# Tuning a minibinder against a bacterial periplasmic protein

Our starting design is a 68-residue minibinder with two helices and a short N-terminal loop. Its target is a periplasmic protein from Gammaproteobacteria, possibly just one domain of it. Every structure and every effect on binding here comes from computation, not from experiment.

Target sequence: MKMKLMAAFLTAVCSFSASPISWACSYDGQFANPFSESYPGALDVAMATQQALNARTISELSKLEGEEGLRRASGWLQLLADEYSAELKGAYIYIVDNQLWSQLDTNNKLVIHSQPPEINKKVFLLTEVSLHSIVSKRLSWQEAEKLGLVWKS

Starting binder: NMYDEMSPREQLRFLRRKRREYRRKIRELEARIAAGEASEALEAELERLRRMYSISEEFIREVREKLQ

In silico complex, binder last:
Amino acid sequence: MKMKLMAAFLTAVCSFSASPISWACSYDGQFANPFSESYPGALDVAMATQQALNARTISELSKLEGEEGLRRASGWLQLLADEYSAELKGAYIYIVDNQLWSQLDTNNKLVIHSQPPEINKKVFLLTEVSLHSIVSKRLSWQEAEKLGLVWKS
Amino acid sequence: NMYDEMSPREQLRFLRRKRREYRRKIRELEARIAAGEASEALEAELERLRRMYSISEEFIREVREKLQ
């Protein structure tokens, strides 16, 4: 069975209502529900990310799974929050390719692996490679937004 | 990635739907700017949507070539 088949199911459910099944991220090692609701904008940011990779605007990122991958992403999210707190205040951050929710509260405290947001919350979507490109200073937040690599939903 | 699991014909349908969505949103923002709602934020969003429209056209061309 091709690994891509499971990713296709996640995209197919992006228009569905919220599911009662618990959300999981790929770093937990827990079984992800393939019928979990996707979030609006996830495919848009994936398309922009692939175009940027094709154009070599950003560089590919080696995959790192499990607890090590979560630690790496968490460190990058903390760097992002430290530098761009004004843009991220009170917002949720969704790393679409890892299905990882995080929240930066109004006191700039970062909560990794948060619950998904309720209605009417500010949400920023990006891929892990785009997160890395921003925190490594390849791109600024503003440049990433213009390229569609950060998507406000 | 649902997109990667689609057939080329399904990918084309999806991409054409996204292109229509981008065009609709672009027209809406252009109308708001013409009505006097211009701001740096609105113009930045419009520029981003125009880029997304262009990306969708690029991907549509690539998928069409696979269907020949």

Both binder helices lie against one target helix. On helix 1, F14 rests on target L43 and L15 on target M47, while K18 forms a salt bridge and Y22 a hydrogen bond with target D44. On helix 2, M52 covers target D44, A48 and W151, I55 meets target Q51, and F59 spans target M47, Q50 and Q51. R48 and R51 lean on target W151 and L147, respectively.

Each mutant is built from and compared with the template, meaning the best design so far. Edits always refer to the binder, and target residues are marked as such.

## L15F, Y22H, R51L

Do these edits strengthen, weaken or preserve binding?

Result: They weaken it, by this estimate. The mutant has no reliable placement on the target, so its contacts are unknown. Histidine lacks the reach of Y22 toward target D44, which may matter, but the edits beside target M47 and L147 could also contribute.

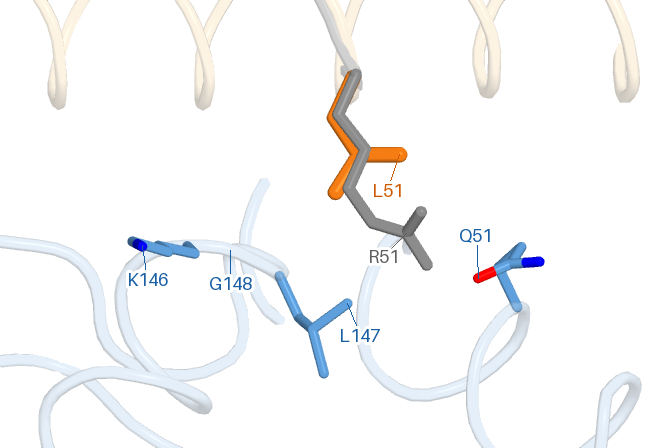
R51L, overlaid on the template's pose near target Q51, K146 and L147, with the old side chain gray, the new one orange and target residues blue. These views use one predicted model apiece and draw its polar contacts as dashes; the discussion ignores those that don't recur across predictions.

## S56H, F59L

Is binding lost with this pair?

Result: Yes, predicted binding declines. Again, no dependable pose emerges. S56 only grazes target M47, and a histidine ring may crowd that spot. F59L also trims a side chain touching target M47, Q50 and Q51, and the two effects can't be separated here.

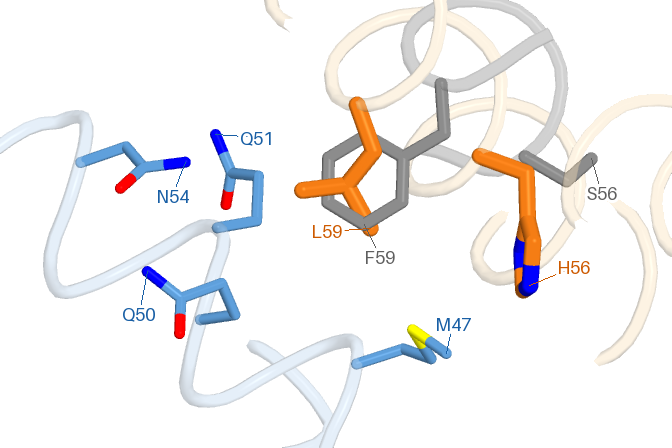
F59L and S56H beside target M47, Q50, Q51 and N54.

## M2L, D4Q, E5I, K18Y

Do these edits reduce binding?

Result: Yes, they are predicted to reduce it. How the mutant docks is uncertain. The three loop positions have no consistent target contact in the template, so suspicion falls on K18Y, which removes the positive charge paired with target D44.

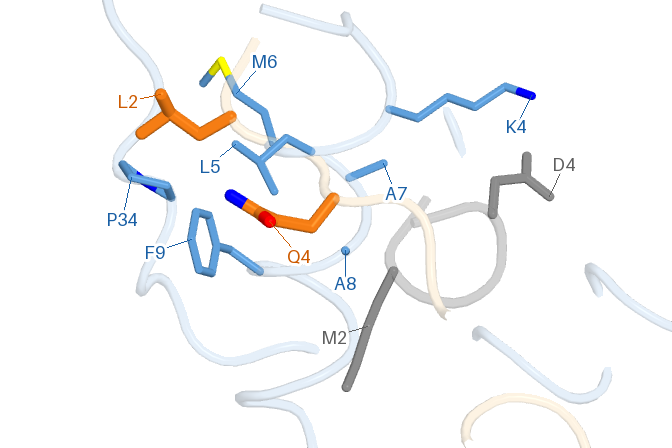
M2L and D4Q, overlaid on the template's pose near target K4, L5, M6 and P34.

## E5D, S56W

Is this pair enhancing, neutral or detrimental for affinity?

Result: Detrimental, as modelled. The binder finds no convincing seat. E5D merely shortens an acidic side chain with no regular partner, while S56W puts the largest side chain next to target M47. Crowding at 56 is the likelier explanation.

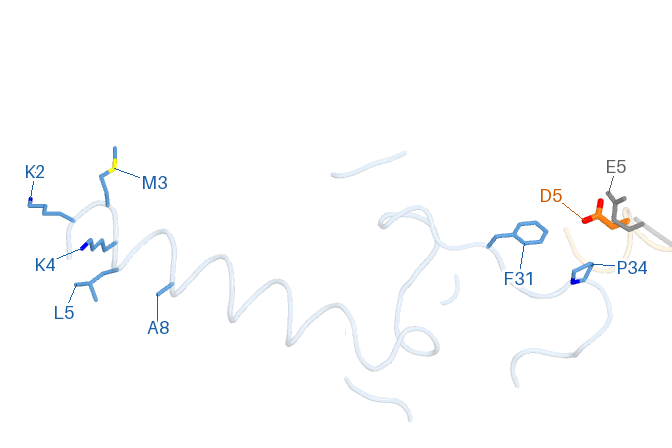
E5D near target K2, M3, K4 and P34.

## E5M, Y22L, F59W

What is the best estimate: stronger, weaker or unchanged binding?

Result: Weaker, by this estimate. There is no trustworthy pose to inspect. Leucine cannot make the hydrogen bond from position 22 to target D44, and tryptophan at 59 may be too bulky against the target helix. The starting design is still the template.

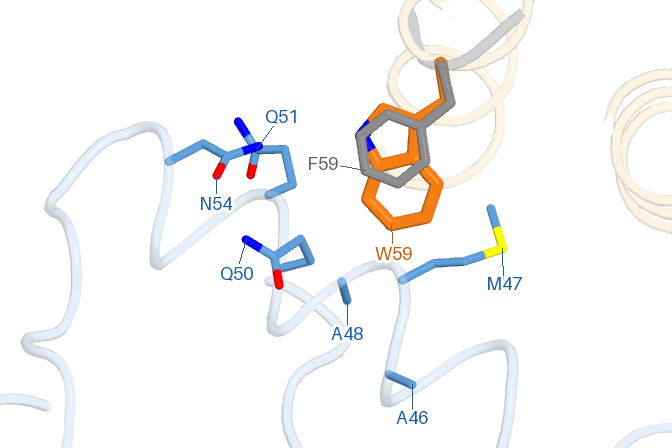
F59W, overlaid on the template's pose beside target M47, Q50, Q51 and N54.

## R48K, F59L

Is binding lost with these two edits?

Result: No, predicted binding improves by a wide margin. K48 still leans on target W151, and L59 keeps phenylalanine's partners, target M47, Q50 and Q51. The binder settles differently, though: Y3 reaches target Q50, and Y22 and M52 both meet target M47.

A smaller hydrophobic residue at 59 may let the helices nestle around that methionine, although neither edit is tested alone. F59L fared poorly alongside S56H, which now casts more suspicion on the histidine. Both edits enter the template.

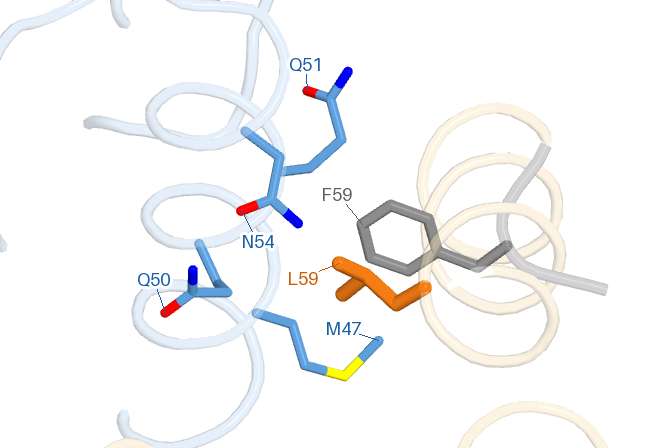
F59L beside target M47, Q50, Q51 and N54.

## R17G, K18Y, S56L

Does this trio reduce binding?

Result: Yes, it sharply reduces predicted binding. The pose becomes unreliable, and each edit is a plausible cause. K18Y removes the salt bridge to target D44, and S56L again adds bulk beside target M47. R17 only brushes target F35, but glycine tends to destabilize a helix.

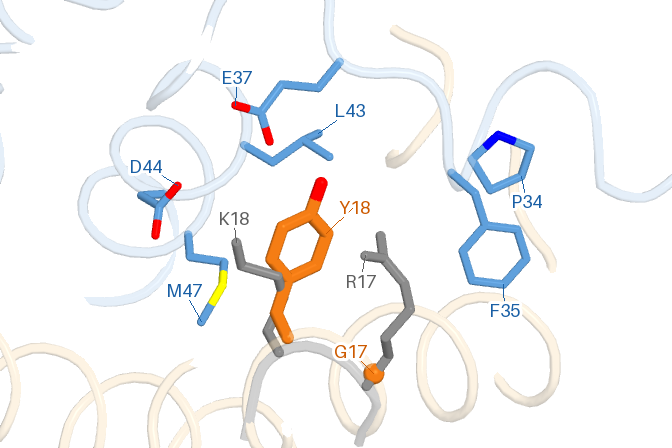
K18Y and R17G, overlaid on the template's pose near target F35, E37, D44 and M47.

## Y3H, D4L, E10R, Y22N

How do these edits classify: enhancing, neutral or detrimental?

Result: Strongly detrimental in the prediction. No clear docking arrangement survives. Asparagine is probably too short to replace Y22 against target D44 and M47, and Y3H alters the ring resting on target Q50. D4 and E10 have only glancing contacts to lose.

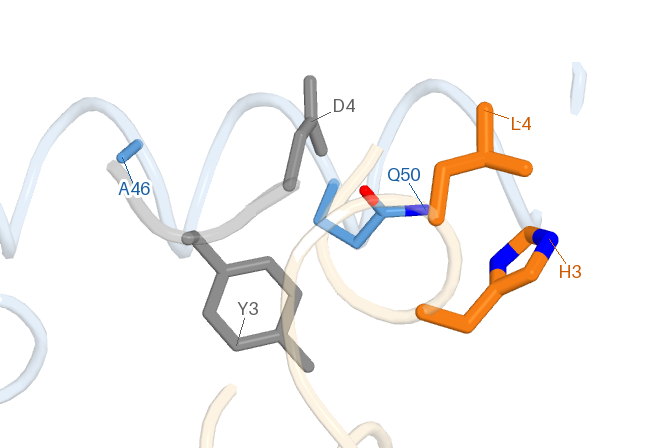
Y3H and D4L, overlaid on the template's pose beside target A46 and Q50.

## M2L, E5F, K25E, R51H

Do these edits strengthen, weaken or preserve binding?

Result: They strengthen it greatly, by this estimate. The binder repositions, and residue 2 moves from target L43 to target A46 and M47, nonpolar neighbors that suit leucine. R51 was hydrogen-bonded to the backbone of target K146, whereas H51 bonds to the backbone of target L147 and lies against that residue. M52 loses touch with target M47.

Neither F5 nor E25 holds a lasting contact, so positions 2 and 51 are the more visible candidates for the gain. M2L's earlier poor showing came with different companions, including K18Y. All four edits carry forward.

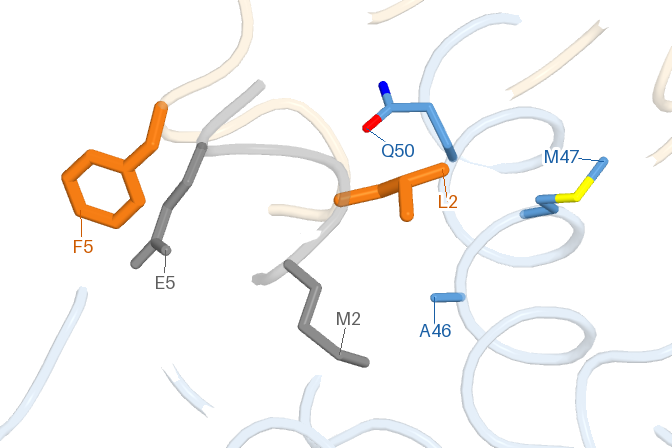
M2L and E5F beside target A46, M47 and Q50, with the previous binder overlaid on the new pose.

## N1S, Y3F, I55A

Is binding lost with this trio?

Result: No, predicted binding rises. Without its hydroxyl, the ring at 3 touches target A46 and M47 as well as Q50. L2 leaves target M47 but gains target T49 and a backbone hydrogen bond to target Q50, and F5 now meets target F35. S1 only skims the surface.

Helix 2 gives up some contact: A55 keeps target Q51 but not isoleucine's hold on target M47 and A48, and L59 leaves target Q51. The smaller residue may permit the adjusted pose while the more hydrophobic ring helps seat the loop. This mutant becomes the template.

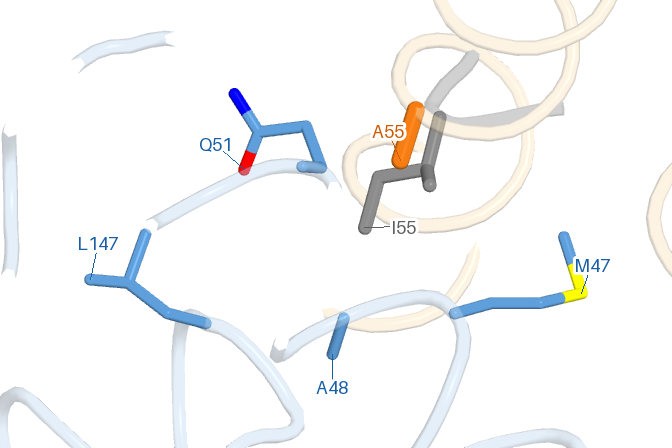
I55A beside target M47, A48, Q51 and L147.

## K18E, Y22F

Does this pair reduce binding?

Result: Yes, the predicted reduction is large. The model can no longer place the binder with confidence. Both polar links to target D44 are removed: glutamate sets a negative charge against the aspartate, and phenylalanine has no hydroxyl to donate a hydrogen bond.

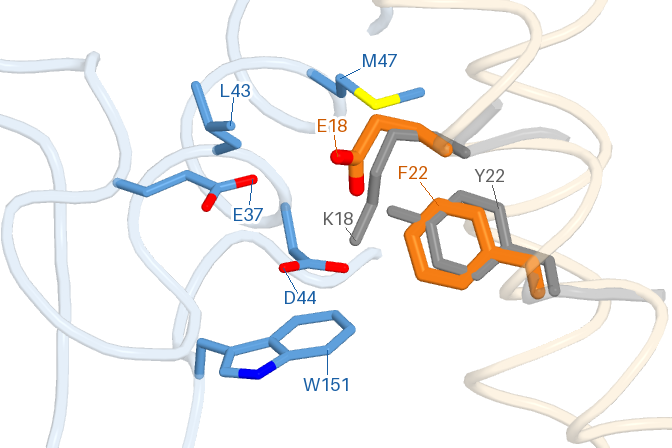
K18E and Y22F, overlaid on the template's pose near target L43, D44 and M47.

## K18L, H51Y

Are these edits enhancing, neutral or detrimental?

Result: Detrimental to computed affinity. L18 fits against target L43, D44 and M47 but cannot form a salt bridge. Y51 stays on target L147 without the backbone hydrogen bond. Smaller contacts come and go elsewhere, including a new hydrogen bond from S1 to target Q50, but apparently do not repay the two lost polar interactions.

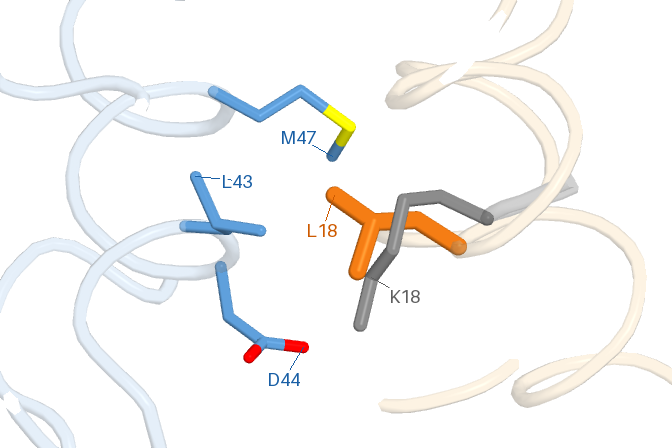
K18L beside target L43, D44 and M47.

## L2I, L15W, M52F

What is the best estimate for this trio: stronger, weaker or unchanged binding?

Result: Much weaker, by this estimate. I2 keeps most of leucine's contacts but misses target F35. W15 remains on target M47, while neighboring F14 loses it. F52 retains target A48 and W151 and trades target D44 for G148. Two larger, stiffer side chains may fit the core poorly, but these modest changes don't fully explain the drop.

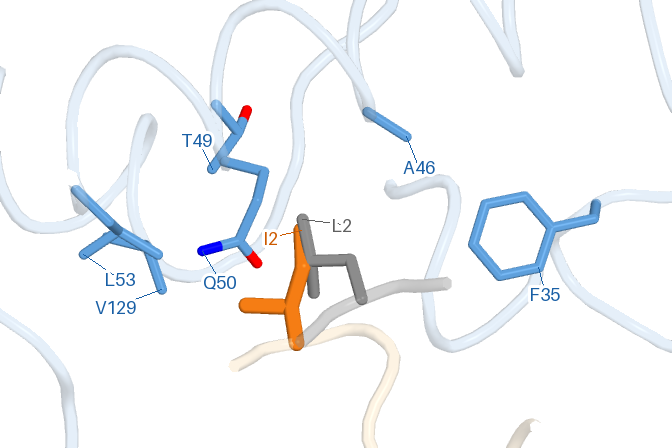
L2I beside target F35, A46, T49 and Q50.

## F3Y, F5I, E58D, L59F

Is binding lost with these four edits?

Result: Yes, predicted binding falls steeply. The binder shifts and its loop largely lets go. Y3 and I5 hold no stable contact, and L2 loses target F35, T49 and its hydrogen bond to target Q50. D58, one carbon shorter than glutamate, no longer bonds to target Q51. F59 adds a contact with that glutamine, so the loop's release looks like the larger cost.

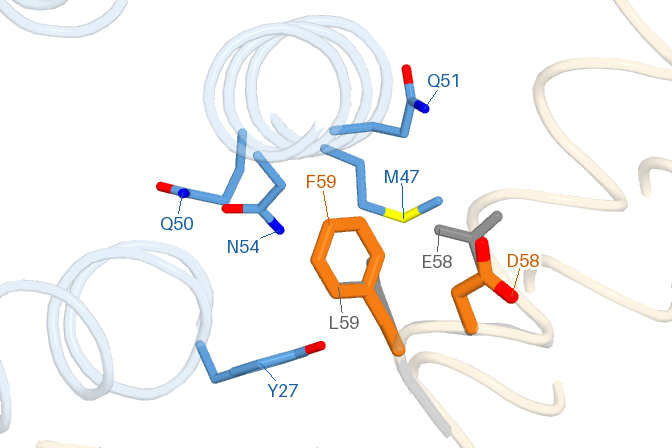
L59F and E58D near target M47, Q50, Q51 and N54, with the template overlaid on the new pose.

## L2I, F3V, K18M

Do these edits reduce binding?

Result: Yes, they reduce it heavily in the model. In an altered pose, I2 and V3 both disengage, and F5 leaves target F35. Isoleucine kept most of its contacts earlier, with F3 present, so losing that ring may be what frees the loop. M18, like leucine, touches target L43, D44 and M47 but offers no charge.

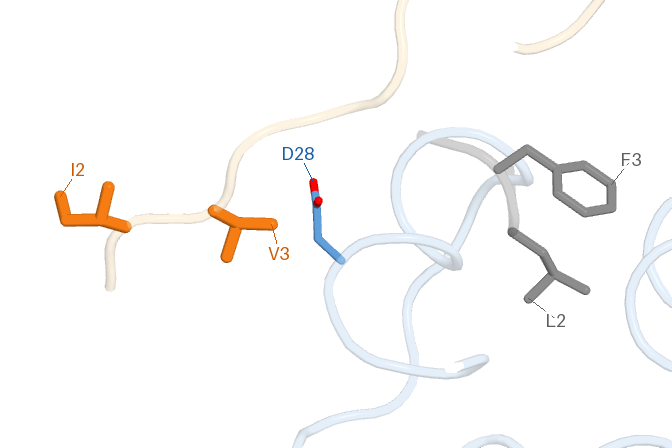
L2I and F3V with target D28, the template overlaid on the new pose.

## F14D, E58Q, L59N, E62K

Is the effect on affinity enhancing, neutral or detrimental?

Result: Detrimental, according to the prediction. D14 hardly reaches the target, where phenylalanine covered target L43 and M47. Q58 preserves the hydrogen bond to target Q51, and N59 makes one to the backbone of target M47. K62 touches target N54 but loses glutamate's hydrogen bond. Stripping hydrophobic cover from target M47 plausibly outweighs the new polar contacts.

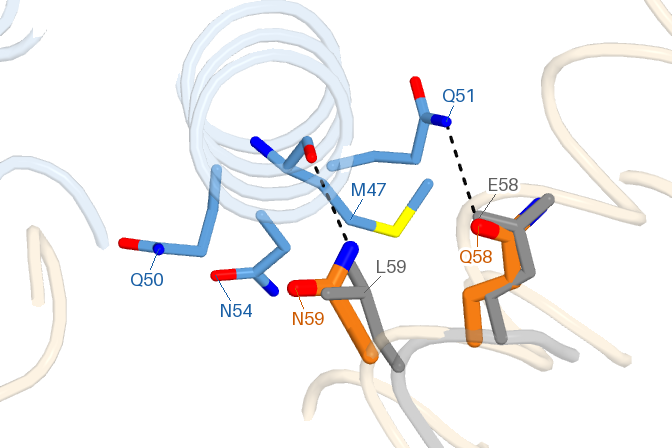
L59N and E58Q beside target M47, Q50, Q51 and N54.

## K18Q, A55T

Does this pair strengthen, weaken or preserve binding?

Result: It weakens binding, by this estimate. Q18 stays against target M47 but loses the salt bridge to target D44. T55 keeps target Q51 and adds target M47. With little else changing, the missing charge is the simplest explanation, though threonine is also less comfortable in a helix than alanine.

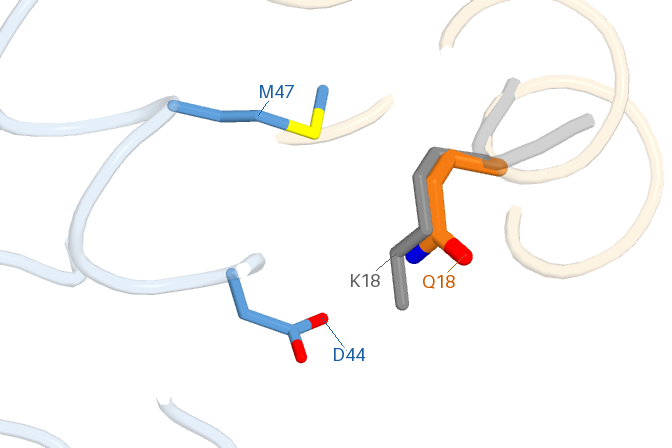
K18Q beside target D44 and M47.

## L15F, K48R, E62Q, K66E

Is binding lost with these edits?

Result: No, predicted binding is about the same. F15 still touches target M47, R48 keeps target W151 and adds G148, and Q62 maintains the hydrogen bond to target N54. Position 66 stays clear of the target. These sites seem tolerant, and the uneventful return of arginine hints that F59L mattered more than R48K earlier. The template is unchanged.

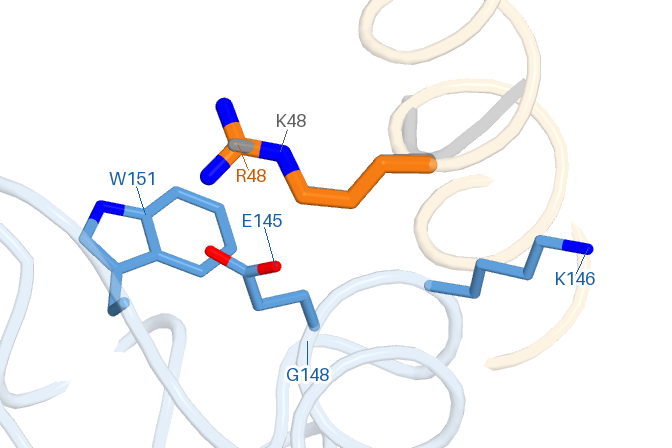
K48R beside target E145, K146, G148 and W151.

## F3I, F5H, Y22F, E58A

Do these four edits reduce binding?

Result: Yes, predicted binding drops markedly. The binder moves, I3 only grazes target Q50, H5 disengages, and L2 loses target F35, T49 and its bond to target Q50. F22 keeps target M47 but cannot hydrogen-bond to target D44, and A58 gives up target Q51. New contacts from M6 and E10 to target F35 seem a poor exchange.

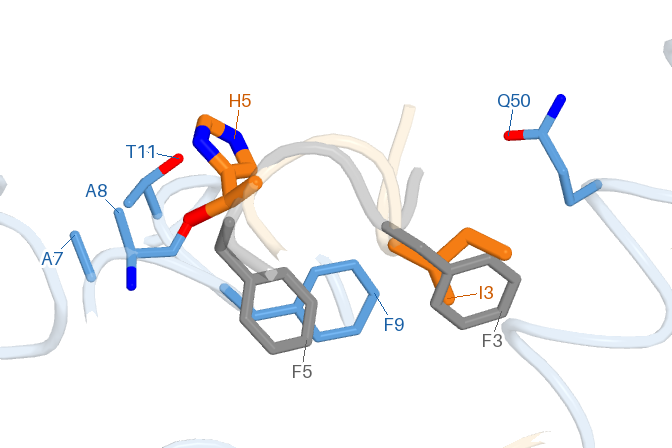
F5H and F3I with target A7, A8, F9 and Q50, the template overlaid on the new pose.

## The final design

The best design is the template reached with N1S, Y3F and I55A. It also carries R48K and F59L, along with M2L, E5F, K25E and R51H. Its interface is modelled with confidence, and its predicted binding is far better than the starting design's.

Final binder: SLFDFMSPREQLRFLRRKRREYRREIRELEARIAAGEASEALEAELEKLRHMYSASEELIREVREKLQ

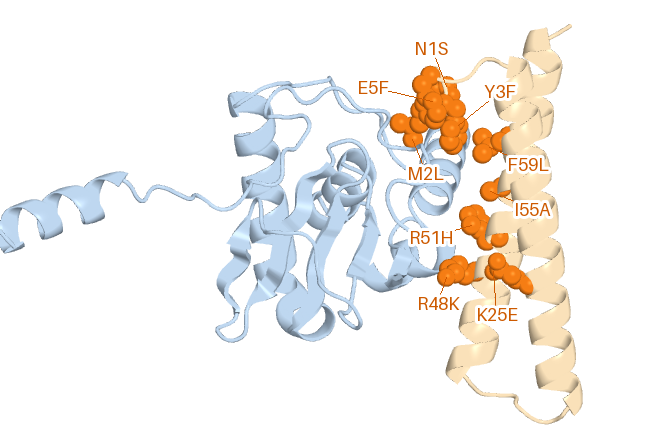
The final complex, with the target pale blue, the binder pale orange and side chains that differ from the start as orange spheres.

## What this target wants from a binder

Because edits arrive in groups, these preferences are inferences. The predictions favor a hydrophobic collar around target M47, supplied by binder F3, F14, L15, Y22 and L59. Beside it, target D44 is best served by a positive charge at 18 and a tyrosine hydroxyl at 22. Every mutant that replaces K18 or Y22 fares worse.

In the loop, the predictions favor leucine at 2 and phenylalanine at 3 against target A46 and Q50, with phenylalanine at 5 against target N33 and F35.

On helix 2, they favor histidine at 51 for the backbone of target L147, flexible methionine at 52, small residues at 55 and 56, and leucine at 59. Long polar side chains at 58 and 62 reach target Q51 and N54. There is some latitude: lysine or arginine at 48, leucine or phenylalanine at 15, and glutamate or glutamine at 62.

The changes to avoid, as modelled, are removing either polar partner of target D44, adding bulk at 56, putting polar residues into the hydrophobic collar, and replacing the loop's phenylalanines.